The target is a resolvase helix-turn-helix domain-containing protein from Lactobacillaceae, or possibly one domain of it. The site is mostly helical, combines stretches near both ends of the chain, and is engaged in the model by an antibody Fv. All structures and binding changes here are computed rather than measured, and reflect how a structure prediction model rates each variant's interface.

Target sequence: MPVISNNMAKAIKRQRGELNLKVSDLAEQTNLSRFTLYRVLNGTGEYVTDKTYNALNEWLYQKL

Starting Fv: VH: QVQLVQSGAEVKKPGASVKVSCKASGYTEDDLGTHWVRQAPGQGLEWVGWIPDGNGKPVYAQKFRGRVTMTRDTSISTAYMELSRLRSDDTAVYYCARSNVSLKGLAFDYWGRGTLVTVSS VL: QAVLTQPPSVSGAPGQRVTISCTGSSSNIGAGNYVHWYQQLPGTAPKLLIYGNNKRLSGVPDRFSGSKSGTSASLAITGLQAEDEADYYCQSRASNRKDQVFGGGTQLTVL

Structure prediction before any mutation:
């Protein structure tokens, strides 16, 4: 199972802040639940499904 | 601080495959993974793809989809790019590069020295 | 095919100002995609100069500056020095929103 690394979580949080997005906005843009987002963004090295990883990775890539 | 050390030059025949390595050392706090960029002799730079941190799915440039595979071995801080079904126009220097999470946009602030891959019959 | 167009060459005398253009389209640079600039000295890897349109990387002299307007970006070099003789590349996200793309490159000659 893929992992949301500390660097990746930090990058997602920084980019969300730069775009002035709420967690609910991020949930809409990634089609993920807020519970999933809080778990991976507040955790350290969280293992996730391929679907969750790909959604976050695609979002981050598109916004950088 | 960050150093990217690449494997040595390679000579290949058309139809073969090549696997280039890129070992990272130094401080990597803001590192999101490894990008690959190539440059044919006398030509410009061409992005090949990116392998993100954390066992994530690579992103391949459309041109290379189906011929390139990017992998990593985290135990030795090394990323790999394998290009298959080589042809003479794949002759190039292949660079690895890192993107920095603290910079705006997807800019490449650290680069390896490059690996020359020559494809000739 | 390159989506970002740069002049193949530019030249200037020491002390002069030169500019290097990077022309895209409404679907890449004009869609708000960031533009980054690299210097490549002969036989070396590219080095990042400017990121995020106009931000200088730490250690890059302030005579290098970047700008973006409409569908184009520009790198300006003032007080031109012999050591500035190099190839320069712009980079941005392609209109397919997947690929990163470099301009064709510009060879700067210091006369």
């Amino acid at each position: 199972m893929p992992v949301i690394s500390n660097n990746m979580a930090k990058a997602i949080k920084r980019q969300r802040g730069e775009l002035n997005l709420k967690v609910s906005d991020l949930a809409e843009q990634t089609n993920l639940s807020r519970f999933t987002l809080y778990r991976v963004l507040n955790g350290t090295g969280e293992y996730v499904t391929d679907k969750t990883y790909n959604a976050l990775n695609e979002w981050l890539y598109q916004k950088l | 601080q960050v150093q990217l050390v690449q494997s040595g030059a390679e000579v290949k025949k058309p139809g073969a495959s090549v696997k280039v390595s890129c070992k990272a050392s130094g401080y990597t706090e803001d590192d999101l993974g490894t990008h690959w960029v190539r440059q044919a002799p006398g030509q410009g730079l061409e992005w090949v793809g990116w392998i993100p941190d954390g066992n994530g799915k690579p992103v391949y440039a459309q041109k290379f989809r189906g011929r390139v595979t990017m992998t990593r071995d985290t135990s030795i801080s090394t990323a790999y790019m394998e290009l298959s079904r080589l042809r003479s126009d794949d002759t190039a220097v292949y660079y690895c590069a890192r993107s920095n999470v603290s910079l705006k946009g997807l800019a490449f602030d650290y680069w390896g020295r490059g690996t020359l891959v020559t494809v000739s019959s | 095919q390159a989506v970002l167009t740069q002049p193949p060459s530019v030249s200037g005398a020491p002390g002069q100002r030169v500019t290097i253009s990077c022309t895209g389209s409404s679907s890449n640079i004009g869609a708000g995609n960031y533009v980054h600039w690299y210097q490549q000295l002969p036989g070396t890897a590219p080095k990042l100069l400017i990121y995020g349109n106009n931000k200088r990387l730490s250690g890059v002299p302030d005579r290098f500056s970047g700008s973006k307007s409409g569908t184009s970006a520009s790198l300006a070099i003032t007080g031109l020095q012999a050591e500035d003789e190099a190839d320069y590349y712009c980079q941005s996200r392609a209109s397919n929103r997947k690929d990163q793309v470099f301009g064709g490159g510009t060879q700067l000659t210091v006369l």

Binder residues are marked HC (heavy chain) or LC (light chain), and unmarked residues belong to the target. Numbering runs sequentially along each chain and follows no antibody scheme. Each mutant is built on the best design so far, the incumbent, and compared with it.

The first mutant is HC K104Y + HC L106M + LC R97N. In the starting Fv, HC Lys104 forms a salt bridge with Glu18, HC Leu106 lies against Tyr61 and Leu64, and LC Arg97 hydrogen-bonds to Gln62. The mutant ranks lower and is dropped. The model cannot place it reliably on the target. Losing two basic side chains that make polar contacts may matter, but the swaps cannot be separated.

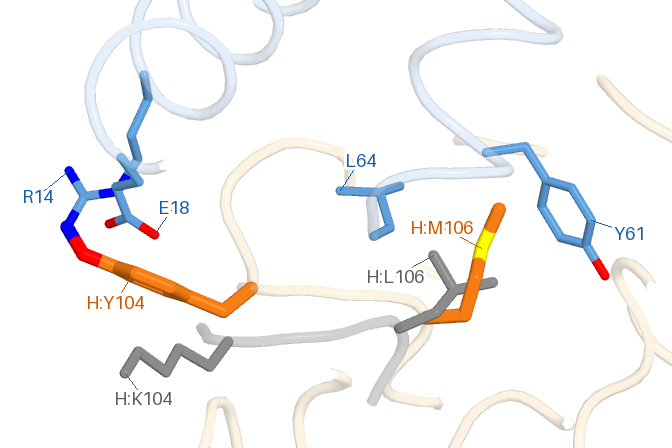
HC L106M and HC K104Y with target Arg14, Glu18, Tyr61 and Leu64, showing old side chains in gray, new ones in orange and target residues in blue. Dashes in these pictures mark polar contacts in a single prediction; the description keeps to bonds found in a majority of the models.

HC L106F changes only the CDR-H3 leucine that meets Tyr61 and Leu64. The swap is predicted to weaken binding, so the starting Fv stays. No dependable binding geometry emerges, perhaps because a rigid ring fits poorly in the leucine's space.

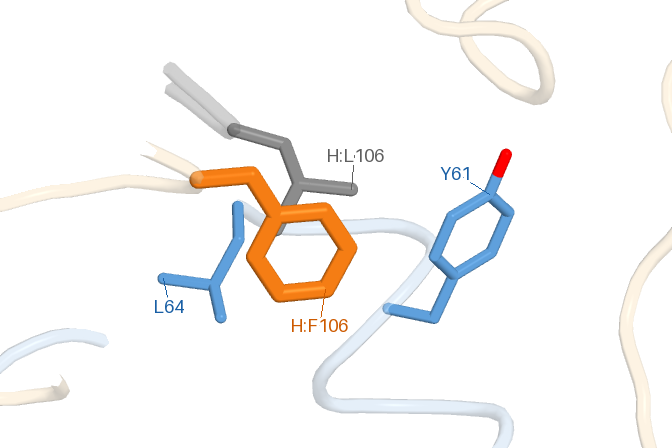
HC L106F beside target Tyr61 and Leu64.

HC P52A + HC V59F + HC S102E replaces a proline resting on Asn57, a valine against Tyr61 and a serine hydrogen-bonded to Arg14. The calculation favors this mutant, which becomes the incumbent. The Fv shifts on the target, with HC Phe59 against Tyr61, while HC Ala52 and HC Glu102 only graze Asn57 and Arg14, respectively. HC Leu32 leaves Ala11 and gains Leu60 and Tyr61, HC Asp30 trades its Lys10 salt bridge for a hydrogen bond to Asn7, and HC Asp31 loses its backbone bond to Asn7. Better nonpolar packing around Tyr61 is a plausible cause, though no single swap can be credited.

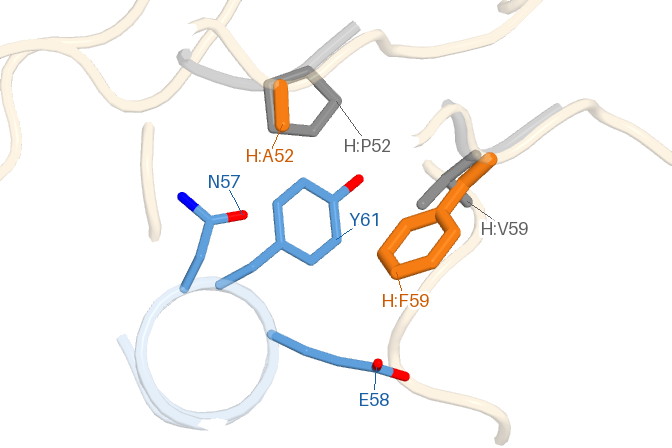
HC V59F and HC P52A with target Asn57, Glu58 and Tyr61, the old binder superimposed on the new pose.

LC N96Q adds one methylene to a CDR-L3 side chain that just brushes Gln62. By the model, the mutant is far less likely to bind, and it is discarded. Its placement is uncertain, and so marginal a contact does not explain the size of the loss.

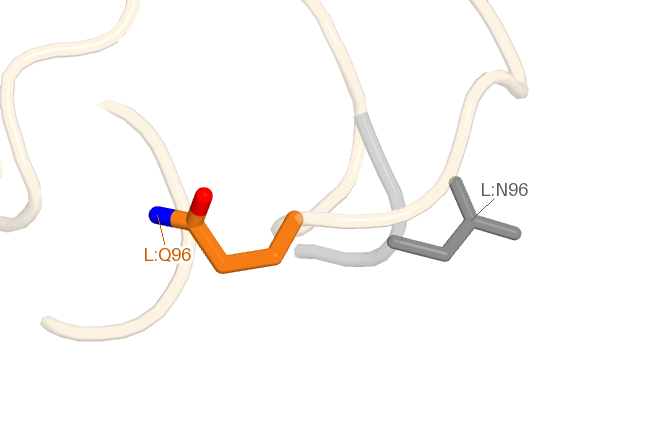
LC N96Q, with the variant superimposed on the earlier design's pose.

HC D31S removes a CDR-H1 carboxylate that has no consistent target partner in the incumbent. It ranks much higher and is carried forward. The serine makes no lasting contact either, so the contacts leave the gain unexplained. An indirect effect on loop shape or charge is possible.

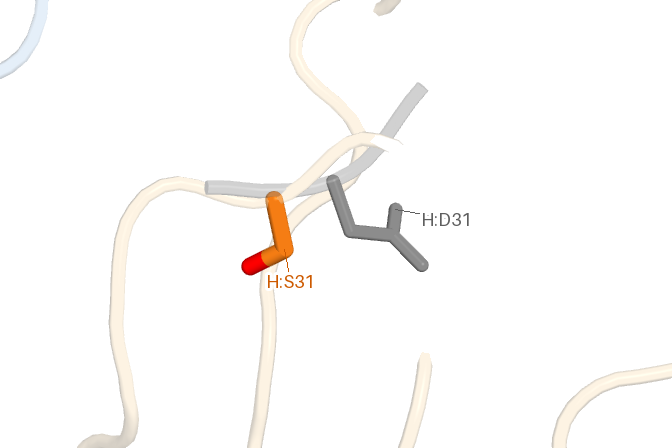
Close-up of the HC D31S swap.

In HC D53I + LC Y34L, the outgoing aspartate lightly touches Tyr53, Asn54 and Asn57, and the outgoing tyrosine leans on Leu64. The pair is disfavored by the calculation and is not kept. HC Ile53 only skims Tyr53, and LC Leu34 loses hold of the target. New contacts form elsewhere with Tyr53 and Gln62, but they may not repay the lost hydrogen bonds from HC Asp30 to Asn7 and from the HC Leu32 backbone to Asn57.

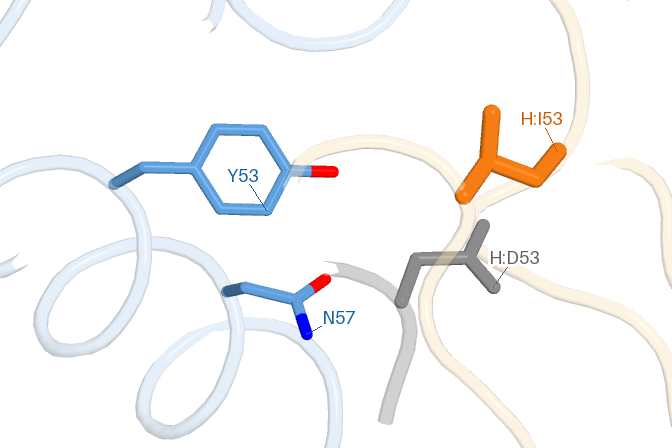
HC D53I near target Tyr53 and Asn57.

HC D30S + HC D53Q + HC N55S alters the aspartate that bonds to and packs against Asn7, along with two CDR-H2 residues loosely touching the region around Asn54. It is predicted to destabilize the complex greatly, and the incumbent stands. HC Ser30 keeps the hydrogen bond without the packing, HC Gln53 stays peripheral, and HC Ser55 settles against Asn54. LC Lys98 also comes away from Gln62, so thinner packing in two places may contribute.

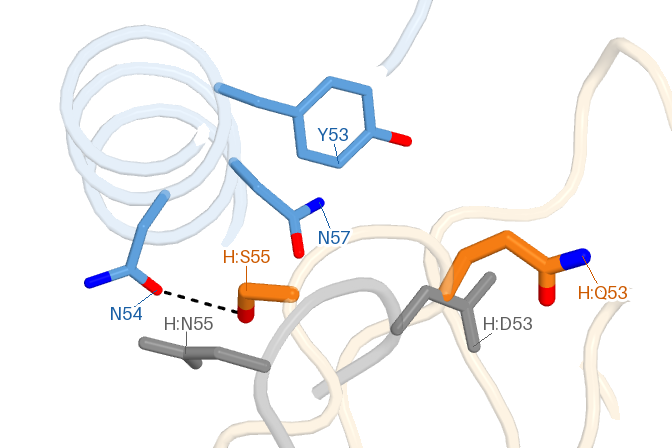
HC N55S and HC D53Q with target Tyr53, Asn54 and Asn57.

HC N55S + LC R93L pairs the same swap near Asn54 with replacement of an arginine that hydrogen-bonds to the backbone of Tyr61 and Leu64. This mutant ranks far lower and is set aside. HC Ser55 gains contacts with Tyr53 and Asn54, and LC Leu93 lies on Tyr61, but HC Leu32 and HC Phe59 both leave that ring. A leucine side chain cannot donate the arginine's hydrogen bonds, which is a likely cost, although HC N55S may share the blame.

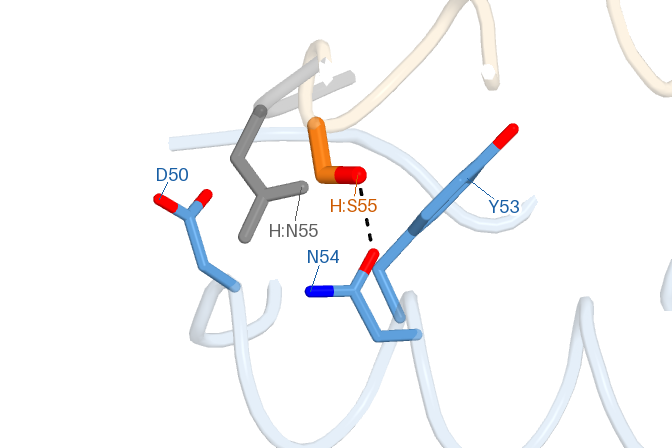
HC N55S with target Asp50, Tyr53 and Asn54, the old binder superimposed on the new pose.

HC D30N + LC Q100E turns an acid bonded to Asn7 into an amide, and an amide bonded to Tyr61 into an acid. Predicted binding weakens sharply, and neither swap is retained. Both new residues keep those hydrogen bonds, yet HC Leu32 loses Asn57 and HC Phe59 loses Glu58. The relocated charge may unsettle neighboring contacts, despite gains elsewhere at Tyr53 and Tyr61.

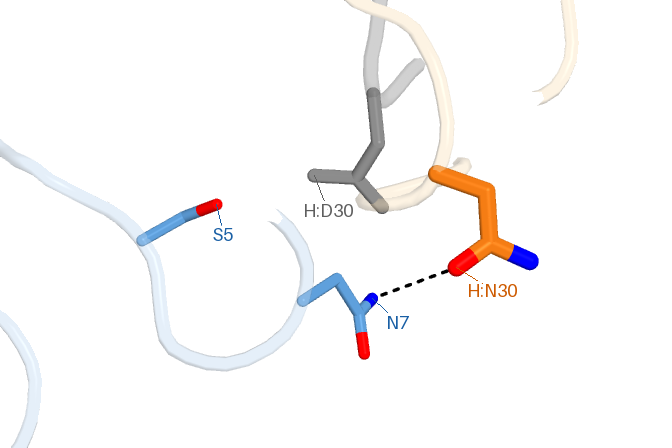
HC D30N beside target Ser5 and Asn7.

HC V101W + LC Q100E again replaces the glutamine bonded to Tyr61, now together with a valine that sits against Ala11 and Leu64. The calculation strongly disfavors it, leaving the incumbent in place. The model finds no convincing arrangement for the complex. Tryptophan may be too bulky here, but the glutamate could also be responsible.

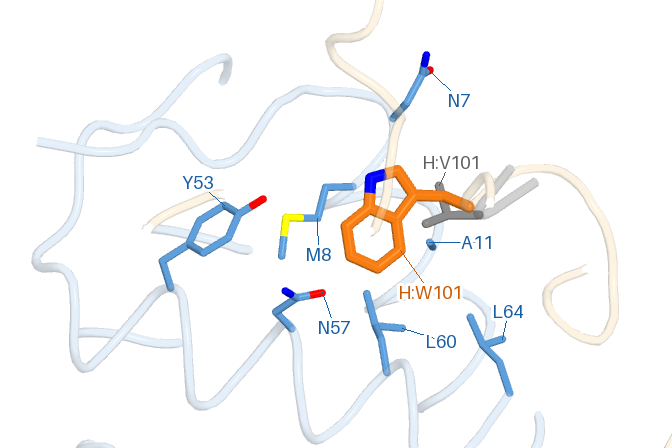
HC V101W among target residues including Asn7, Met8, Ala11 and Leu64.

HC L32S + LC R97Q changes two well-connected residues. The leucine packs against Asn57, Leu60 and Tyr61 and bonds to Asn57 through its backbone, while the arginine bonds to the backbone of Gln62, Lys63 and Leu64. The mutant is much less likely to bind, by the model, and is dropped. It has no reliable pose, plausibly because it gives up both a hydrophobic anchor and a positive charge at the target's C-terminal end.

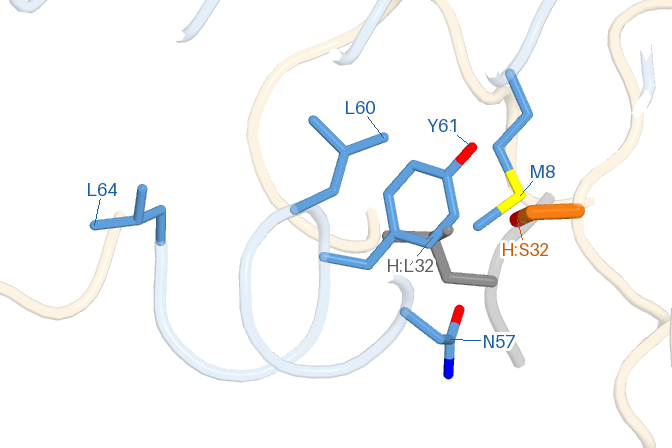
HC L32S with target Met8, Asn57, Leu60, Tyr61 and Leu64.

HC L32T changes that leucine alone, at its seat on Asn57, Leu60 and Tyr61. It ranks far below the incumbent. Again the Fv cannot be positioned with confidence, suggesting that a short polar side chain cannot cover this largely nonpolar patch.

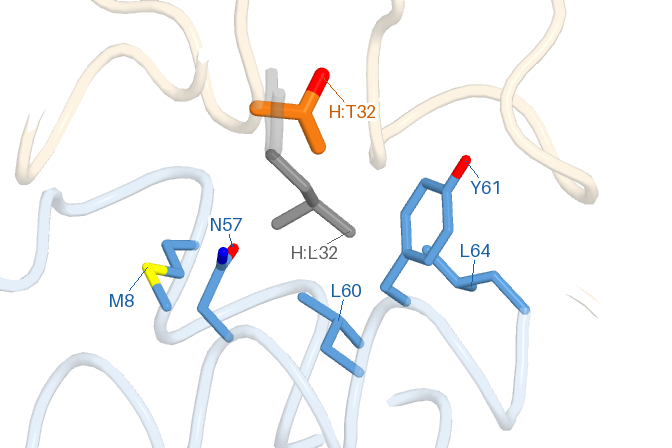
HC L32T with target Met8, Asn57, Leu60, Tyr61 and Leu64.

HC L32I offers the same three target residues an isomer of leucine. The swap is predicted to destabilize the complex, though less than threonine does, and is not adopted. HC Ile32 still meets Leu60 and Tyr61 but loses both the packing and the backbone bond at Asn57. Hydrophobicity seems to supply part of what this position needs, and leucine's shape the rest.

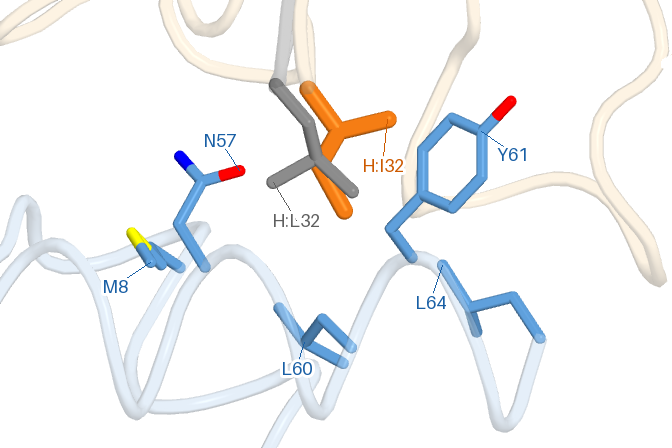
HC L32I with target Met8, Asn57, Leu60, Tyr61 and Leu64.

HC H35G + HC G54V + LC R97H replaces a histidine against Tyr61, a glycine at the edge of Tyr53 and the arginine bonded to the target's terminal backbone. Binding is predicted to be much weaker, so the incumbent remains. With no trustworthy pose the cause is unclear, although removing a side chain from Tyr61 and shortening the arginine's reach could both hurt.

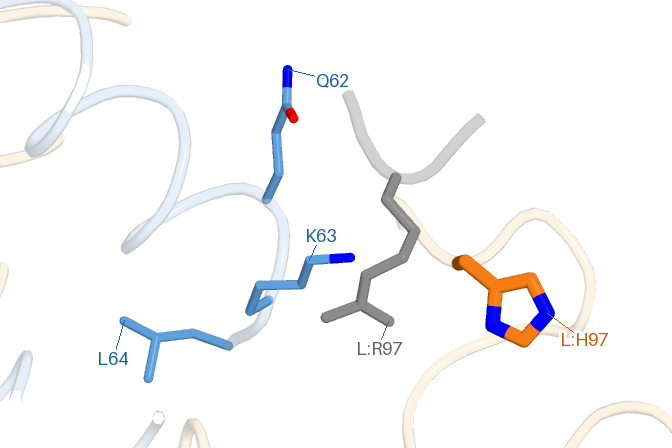
LC R97H beside target Gln62, Lys63 and Leu64.

HC D53Y puts an aromatic ring in place of the aspartate that skirts Tyr53, Asn54 and Asn57. The mutant ranks lower and is discarded. The new ring makes only glancing contact with target Tyr53 and Asn57, so its bulk apparently buys no packing. The contacts do not reveal why aspartate is preferred.

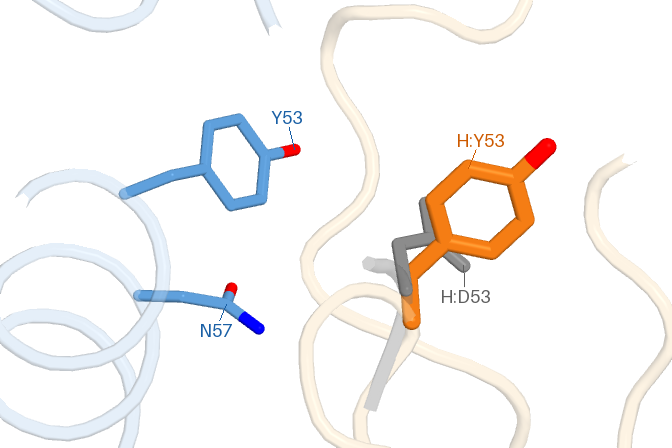
HC D53Y near target Tyr53 and Asn57.

HC V101I + LC Q100F changes the valine on Ala11 and Leu64 and the glutamine hydrogen-bonded to Tyr61. The pair is predicted to stabilize the complex and becomes the incumbent. HC Ile101 keeps the valine's partners and also reaches Asn7 and Met8, LC Phe100 packs against Tyr61, and HC Asn55 gains a backbone bond to Asn54. Fuller nonpolar contact probably outweighs the lost glutamine bond, though the share of each swap is unknown.

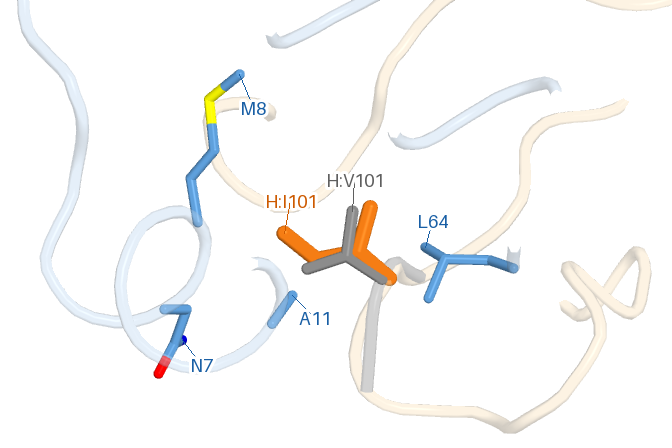
HC V101I with target Asn7, Met8, Ala11 and Leu64.

The best design overall carries HC D31S + HC P52A + HC V59F + HC V101I + HC S102E + LC Q100F. It ranks far higher than the starting Fv, and its interface is predicted with confidence.

Final Fv: VH: QVQLVQSGAEVKKPGASVKVSCKASGYTEDSLGTHWVRQAPGQGLEWVGWIADGNGKPFYAQKFRGRVTMTRDTSISTAYMELSRLRSDDTAVYYCARSNIELKGLAFDYWGRGTLVTVSS VL: QAVLTQPPSVSGAPGQRVTISCTGSSSNIGAGNYVHWYQQLPGTAPKLLIYGNNKRLSGVPDRFSGSKSGTSASLAITGLQAEDEADYYCQSRASNRKDFVFGGGTQLTVL

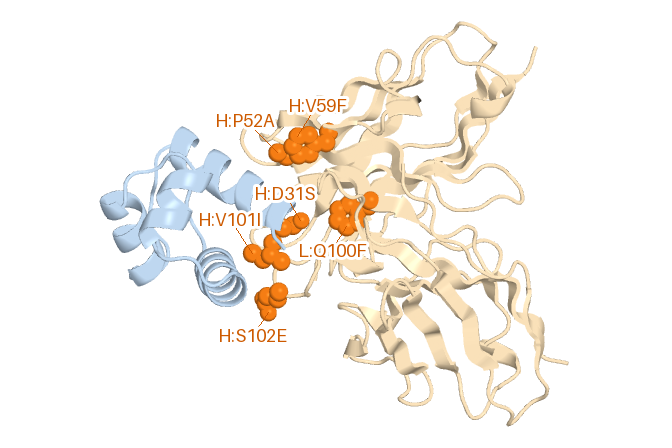
The whole final complex, with the target in pale blue, the binder in pale orange and side chains that differ from the start as orange spheres.

The predictions favor a binder that surrounds Tyr61 with aromatic and aliphatic side chains, here HC Leu32, HC His35, HC Trp50, HC Phe59, HC Leu106 and LC Phe100. Single swaps show that shape counts: leucine is preferred to isoleucine or threonine at HC 32, and to phenylalanine at HC 106. A medium-sized aliphatic residue at HC 101 appears to suit the surface of Asn7, Met8, Ala11 and Leu64.

Around this core, the favored design keeps LC Arg93 and LC Arg97 bonded to the target's C-terminal backbone, HC Asp30 and HC Glu102 bonded to Asn7, and salt bridges from HC Lys104 to Glu18 and HC Lys57 to Glu58, though none is tested alone. Where contact is slight or absent, the model still prefers HC Ser31, HC Asp53 and LC Asn96. It argues against short polar residues at HC 32 and, on the weaker evidence of combined swaps, against tryptophan at HC 101, serine at HC 55, glutamate at LC 100 and the loss of either CDR-L3 arginine.